Scientist: The target is a bacterial carrier domain-containing protein: MEETTTTPGRSREQVENWLVNRIAEVAGLSQDAVDIQSPFVDYRLDSAVAVTVTAEFSRWLGRELPITAFWEYPTIQSLAGAVASDGGAAPSGI

The starting nanobody, numbered sequentially along its chain, is: QVQLQESGGGLVQAGGSLRLSCAASGNVSSTATMGWYRQAPGKERELVAGIMSPAMIVYADSVKGRFTISRDNAKNTVYLQMNSLKPEDTAVYYCAVVQVNRARGGRVEAYWGQGTQVTVSS

Backbone model:
Amino acid sequence: MEETTTTPGRSREQVENWLVNRIAEVAGLSQDAVDIQSPFVDYRLDSAVAVTVTAEFSRWLGRELPITAFWEYPTIQSLAGAVASDGGAAPSGI
Amino acid sequence: QVQLQESGGGLVQAGGSLRLSCAASGNVSSTATMGWYRQAPGKERELVAGIMSPAMIVYADSVKGRFTISRDNAKNTVYLQMNSLKPEDTAVYYCAVVQVNRARGGRVEAYWGQGTQVTVSS
């Protein structure tokens, strides 16, 4: 069985949930306190934490992301939209 | 709306230094991130350096150790100190501001300056 046919990409919801959980953990917040529209700068993460989270996220996604992605997509919502398989998904057929 | 004014570009010999400045005015968010892109002829625009907070600064690999970004929050001004310049650094440098508009559902907004030419002669 081919890996590409049985390993679908991560949905926007899956990416958002992963990021909420991990950001809450490293920021010492409950998950309910994490707002997906808040800029990452509001969590006051230092660069060592940001590098670690980026590496973990890249492994979970199955592809390497540069830390500059957090600059270009500065919220959980925007980053999930940029990396999710359904964020720019092809239209459903007839 | 945000307006950006770059300054500090010019012609410099290889090994020299320049300092770019970018002043942002208008409705600049207190959580806006600021940075520098560059575009050399025939190439894609690339991020050079970005500053989200004093603890969260990013650099392109090609400029690490040579360029330093800093920010004066009171003036909404970002600086790029460029040392040990190489001919490969020749490009138009653009200031950028990225901010989140909470009133528009968390929409990410990007604003660009007009660009300033940096030319490094060998």

Colleague: Every structure and binding outcome here comes from computation, not measurement.

Scientist: If Gly50Asn is made in the nanobody's CDR2, would you call the result a stronger or weaker binder?

Colleague: Far weaker, by prediction. Gly50 just grazes the target's Trp71, and the mutant cannot be placed reliably on the target. Glycine has no side chain, so it may be leaving room that the large tryptophan ring needs. The starting design remains the incumbent.

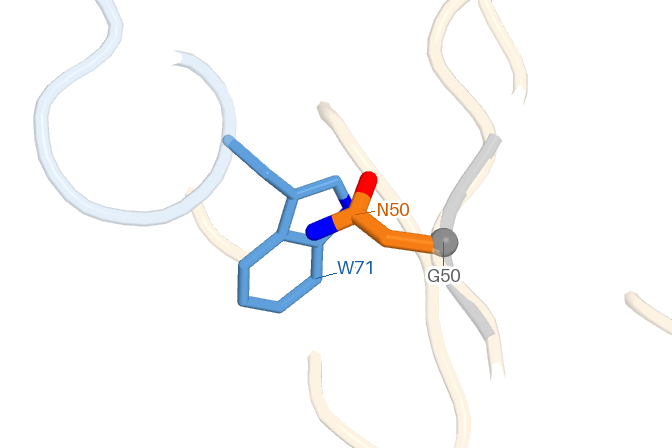
Gly50Asn is overlaid on the earlier pose near Trp71, with the old side chain gray, the new one orange and target residues blue. Here and below, any dashes link polar atoms that lie close in one sampled model; some don't hold up in repeat predictions, and the text doesn't count them.

Scientist: Is Met56His, also in CDR2, worth keeping for binding purposes?

Colleague: No, predicted binding declines sharply. Met56 lightly brushes the target's Leu45 and Ala50, while the histidine mutant has no dependable binding arrangement. Those neighbors are nonpolar, so a polar ring is plausibly a poor match.

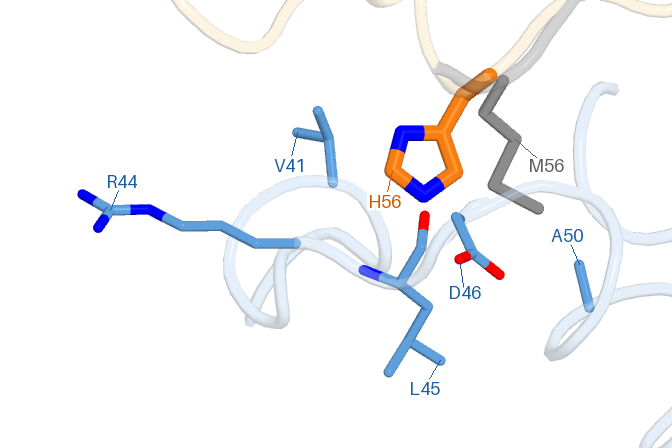
Met56His is overlaid on the earlier pose near the target's Leu45, Asp46 and Ala50.

Scientist: With Ser53Asn in CDR2 and Arg102Gln in CDR3, is binding tightened or loosened?

Colleague: Greatly loosened, by the look of the prediction, and the mutant's position is uncertain. In the incumbent, Ser53 skims the target's Val41, while Arg102 forms a salt bridge with its Asp35 and rests against Gln37. Neutral glutamine cannot make that bridge, but either replacement could be responsible.

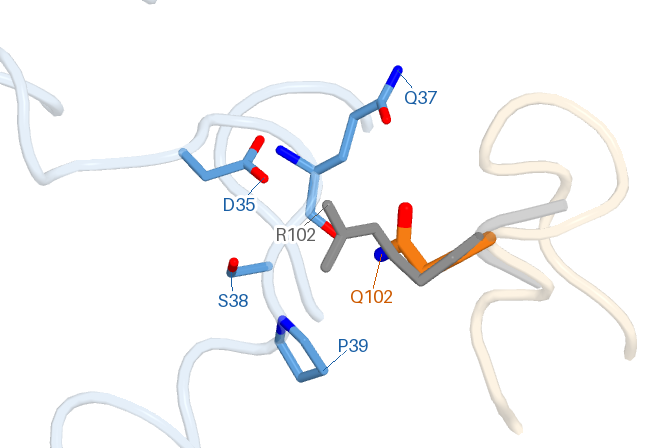
Arg102Gln is overlaid on the earlier pose near the target's Asp35, Gln37 and Pro39.

Scientist: If Arg102His is made alone, does binding suffer?

Colleague: Yes, it is predicted to suffer, again without a trustworthy pose. Histidine is shorter than arginine and mostly uncharged at neutral pH. I infer that reach and positive charge matter beside the target's Asp35.

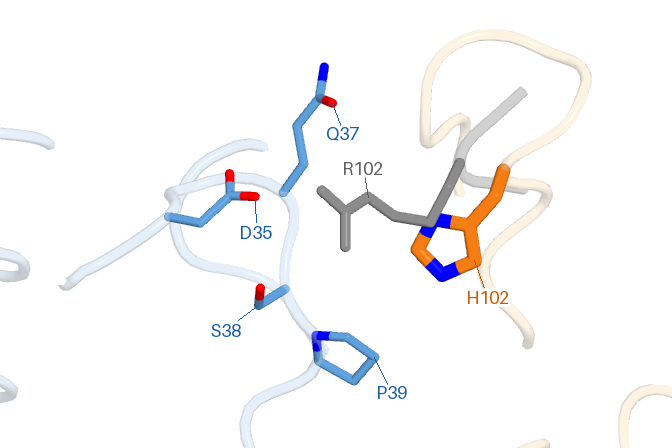
Arg102His is shown with the target's Asp35, Gln37 and Pro39.

Scientist: Does Ile51Asn in CDR2 make a stronger or weaker binder?

Colleague: Weaker, as modelled, with no clear placement on the target. Ile51 has only marginal contact with the target's Trp71, which hardly explains the loss. This position usually faces into a nanobody's core, so a polar side chain might unsettle the loop.

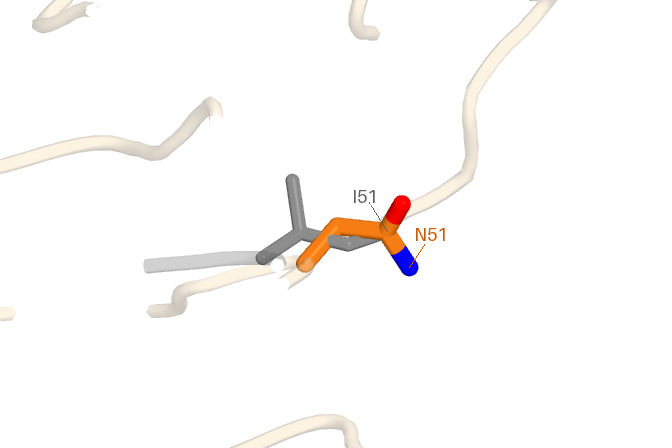
Ile51Asn is shown with no target residue close enough to draw.

Scientist: Would Ile51Leu be worth adopting?

Colleague: Not especially; predicted binding barely changes. Leucine grazes the target's Trp71 just as isoleucine does. Together with the asparagine result, that suggests the position needs hydrophobic character more than an exact shape. The incumbent keeps Ile51.

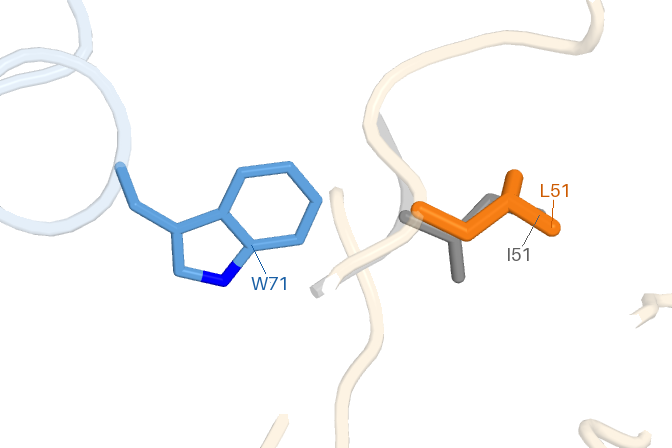
Ile51Leu is shown with the target's Trp71.

Scientist: With Gly105Thr and Gly106Tyr in CDR3, is binding tightened or loosened?

Colleague: Loosened a great deal in the prediction, and the mutant has no settled pose. In the incumbent, Gly105 hydrogen-bonds through its backbone to the target's Gln37, and Gly106 lies lightly against Gln37 and Gln77. Added bulk could crowd that surface or restrict the loop's turn, though I cannot separate the two replacements.

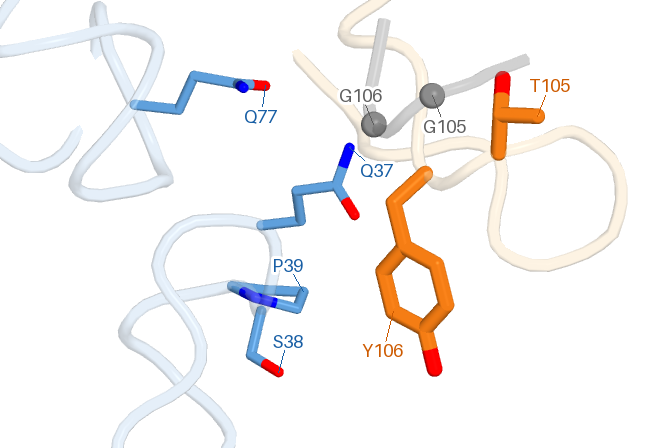
Gly105Thr and Gly106Tyr are shown with the target's Gln37, Pro39 and Gln77.

Scientist: Would binding suffer with Val108Leu, further along CDR3?

Colleague: Yes, severely, according to the prediction. Val108 nestles against the target's Pro74, whereas the leucine mutant finds no convincing fit. Both side chains are hydrophobic, so shape is the likelier issue: leucine is longer and branches farther from the backbone.

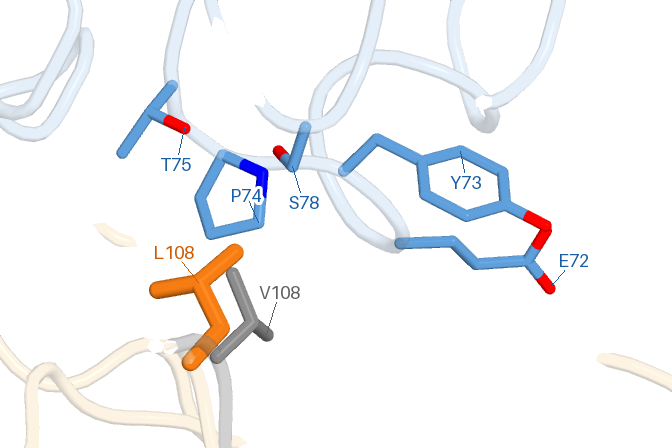
Val108Leu is overlaid on the earlier pose near the target's Tyr73, Pro74 and Thr75.

Scientist: Would you call the mutant with Ser53Pro and Met56Ile stronger or weaker?

Colleague: Much weaker, as computed, and its contacts cannot be trusted. The incumbent's Ser53 is at the edge of the target's Val41, and Met56 at the edge of Leu45 and Ala50. Proline constrains the backbone and isoleucine branches close to it, so either might distort CDR2.

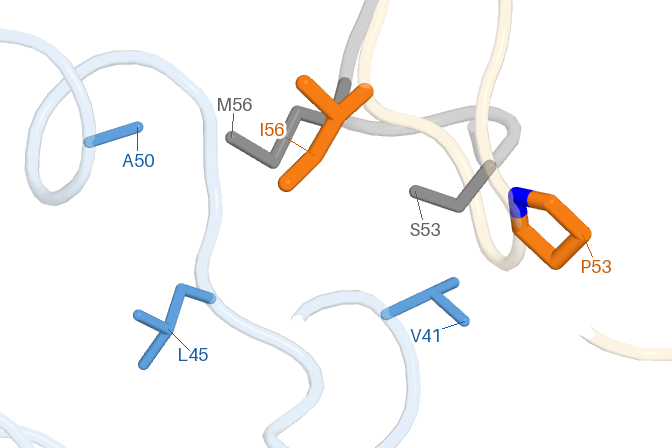
Ser53Pro and Met56Ile are overlaid on the earlier pose near the target's Val41, Leu45 and Ala50.

Scientist: Are Thr31Ser and Thr33Asn in CDR1 worth keeping?

Colleague: Yes, predicted binding improves greatly, and this mutant becomes the incumbent. Thr31 lay against the target's Pro39 and Val41; serine keeps Pro39, gives up Val41 and hydrogen-bonds to Asp42. Asn33 preserves threonine's contact with the target's Trp71 and adds a hydrogen bond to its backbone.

Elsewhere, the backbones of the nanobody's Met34 and Ala55 gain hydrogen bonds to the target's Trp71 and Ser47, respectively, and Val100 meets Pro74. The whole interface seems better seated, with credit belonging to the pair.

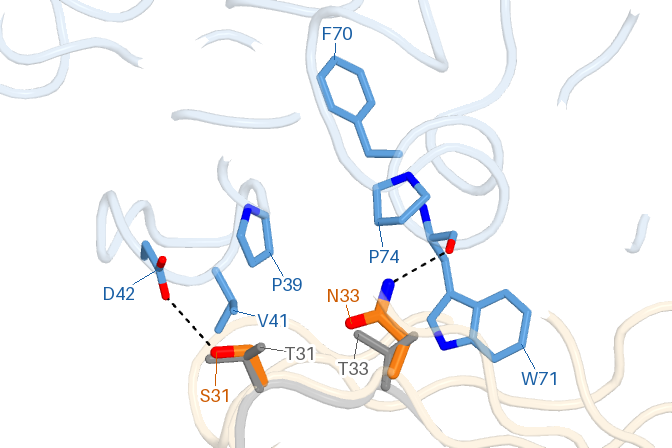
Thr31Ser and Thr33Asn are shown with the target's Pro39, Val41, Asp42 and Trp71.

Scientist: Do Gly35Asp in CDR1 and Gly50Ala in CDR2 tighten or loosen that incumbent's binding?

Colleague: They loosen it drastically in the prediction, leaving no reliable pose. Both glycines just touch the target's Trp71. Side chains here may intrude on the ring's space, and aspartate could also bury a charge, but their separate effects are unknown.

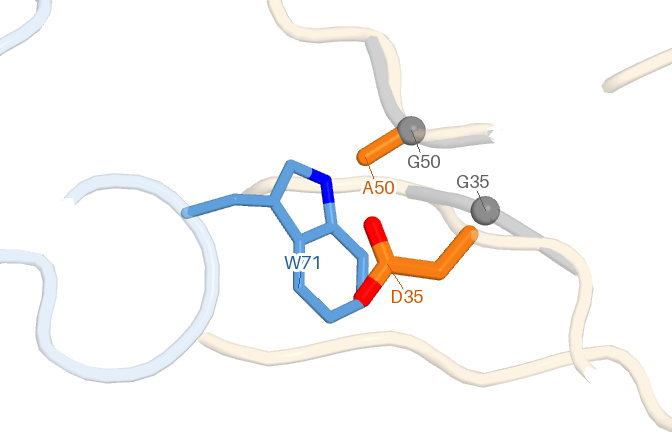
Gly35Asp and Gly50Ala are overlaid on the earlier pose near the target's Trp71.

Scientist: If Gly50Met is made alone, does binding suffer?

Colleague: Yes, the predicted loss is large. Glycine's faint contact with the target's Trp71 gives way to a complex that cannot be modelled with confidence. Since polar asparagine and nonpolar methionine both fare badly, lack of room is the simplest inference.

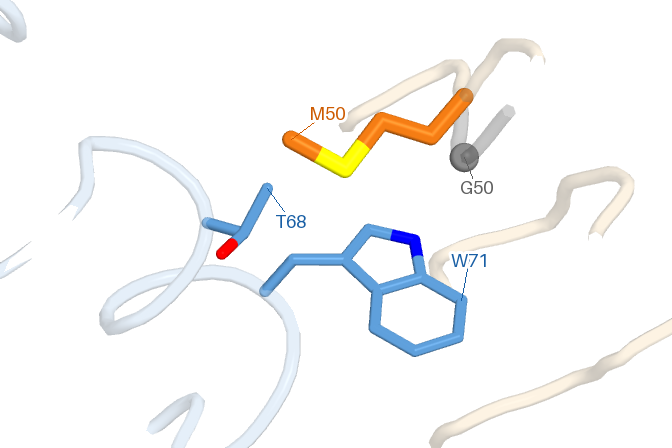
Gly50Met is shown with the target's Thr68 and Trp71.

Scientist: With Gly105Leu and Arg107Ala in CDR3, is the binder stronger or weaker?

Colleague: Neither; it is predicted to be comparable, so the incumbent stays. Leu105 retains the backbone hydrogen bond to the target's Gln37, and neither arginine nor alanine at 107 has a steady target contact. The nanobody's Met52 gains contact with Phe70 and Arg102 with Pro39, while Ser31 loses Pro39 and Ala55 loses a bond to Ser47.

So position 105 can take a side chain. That casts suspicion on Tyr106 in the earlier pair, without clearing threonine.

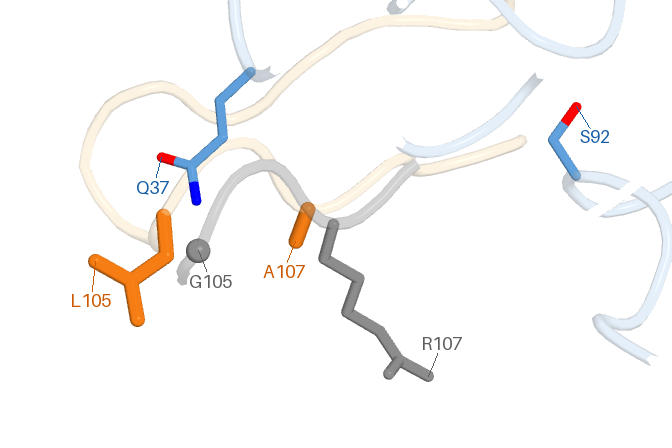
Gly105Leu and Arg107Ala are shown with the target's Gln37 and Ser92.

Scientist: Would Asn33Val in CDR1 be worth adopting?

Colleague: No, predicted binding declines steeply, and the pose becomes uncertain. Asn33 both leans on the target's Trp71 and hydrogen-bonds to its backbone. Valine's side chain cannot make that bond, and the similarly shaped starting threonine did not make it either. Asparagine's amide appears to have the necessary reach and polarity.

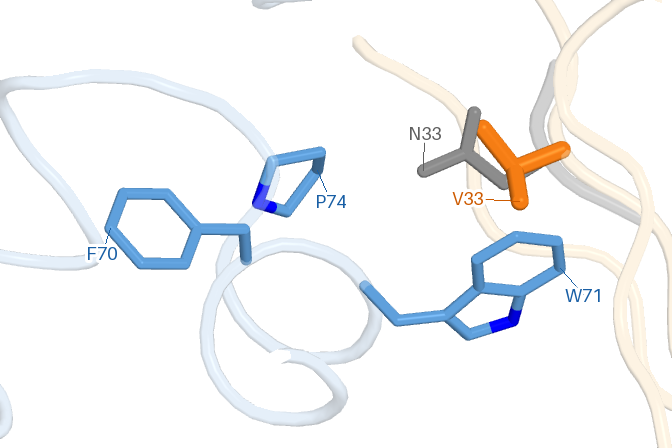
Asn33Val is shown with the target's Phe70, Trp71 and Pro74.

Scientist: With Ala110Arg in CDR3, is binding tightened or loosened?

Colleague: Tightened, by the look of the prediction, and the mutant becomes the incumbent. Alanine only brushes Ile94, at the end of the target chain. Arginine hydrogen-bonds to the backbone of the target's Glu72, so the gain probably comes from a long donor side chain reaching an acceptor that alanine cannot use.

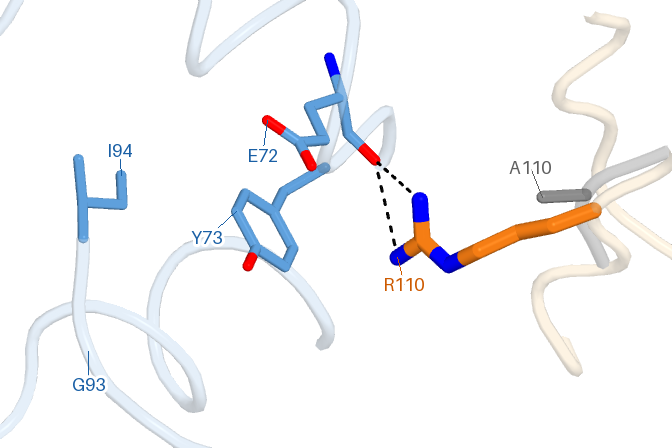
Ala110Arg is shown with the target's Glu72, Tyr73 and Ile94.

Scientist: If Met56Phe is made in CDR2, does binding suffer?

Colleague: No, predicted binding actually improves, and this is carried forward as the incumbent. Methionine by now rests on the target's Ala50; phenylalanine covers Leu45, Ala50 and Phe70. The nanobody's Ile57 also gains a backbone hydrogen bond to Ser47, while Leu47 settles against Glu72 and Val58 against Trp71.

A broad nonpolar ring seems to suit this patch. That fits the poor result with polar histidine, and the earlier isoleucine was confounded by Pro53.

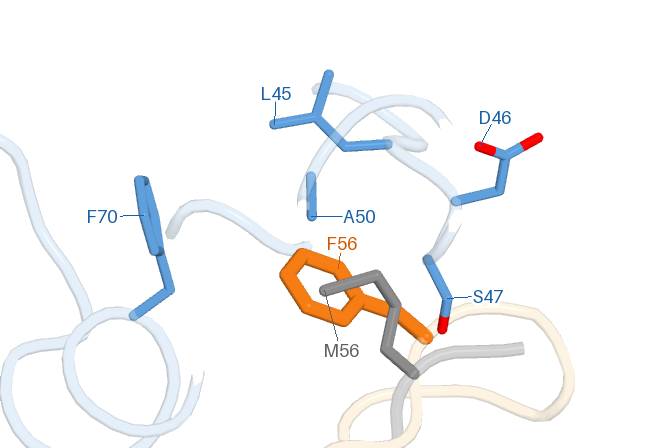
Met56Phe is shown with the target's Leu45, Ala50 and Phe70.

Scientist: Would you call Val58Ile, also in CDR2, stronger or weaker?

Colleague: Neither; predicted binding is about the same. Both side chains sit against the target's Ile67, Thr68 and Trp71, and the nanobody's Leu47 loses its contact with Glu72. The extra carbon seems tolerated but brings no new partner, so Val58 stays.

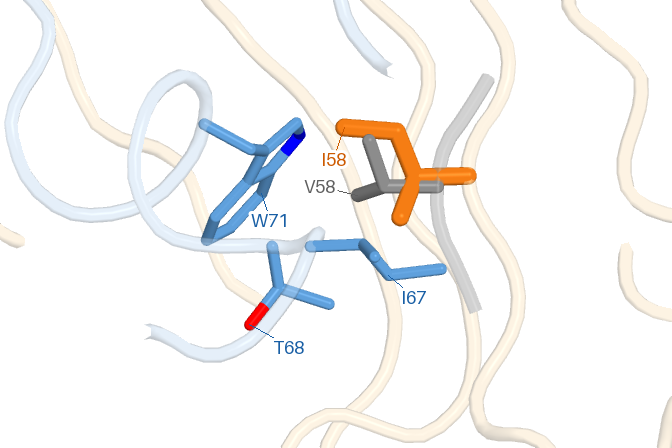
Val58Ile is shown with the target's Ile67, Thr68 and Trp71.

Scientist: Which design comes out best overall?

Colleague: The incumbent carrying Thr31Ser, Thr33Asn, Met56Phe and Ala110Arg. It is predicted to bind far better than the start, with a confidently modelled interface.

Its sequence is: QVQLQESGGGLVQAGGSLRLSCAASGNVSSSANMGWYRQAPGKERELVAGIMSPAFIVYADSVKGRFTISRDNAKNTVYLQMNSLKPEDTAVYYCAVVQVNRARGGRVERYWGQGTQVTVSS

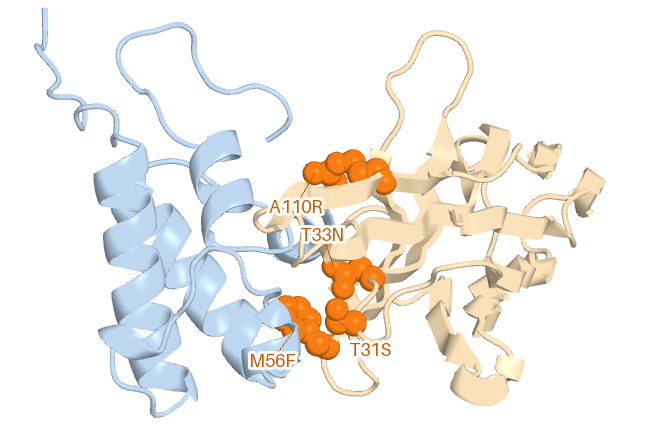
The final complex is shown with the target pale blue, the binder pale orange and the side chains that differ from the start as orange spheres.

Scientist: What does this target want from a binder?

Colleague: The predictions favor a close fit around the target's Trp71. The nanobody's Tyr37, Leu47, Met52, Val58 and Val98 surround it, while Asn33 and the Met34 backbone supply hydrogen bonds. Ser31 arrives with Asn33, but is not a main contact in the final model.

They also favor a nonpolar aromatic ring at binder position 56, against the target's Leu45, Ala50 and Phe70, and compact valines at 98, 100 and 108 against its Pro74. Long, positively charged side chains suit 102 and 110: in the final model, Arg102 pairs with the target's Asp42 rather than Asp35, and Arg110 reaches the Glu72 backbone. Tyr37 also bonds to Glu72, while the backbones of Ala55 and Ile57 hold the target's Ser47, and that of Gly105 holds Gln37.

On the binder, the predictions argue against a side chain at 50, polar replacements at 51 or 56, valine at 33, leucine at 108 and histidine at 102. Gly35, Ser53 and Gly106 are safest left alone, though the evidence there comes only from paired replacements.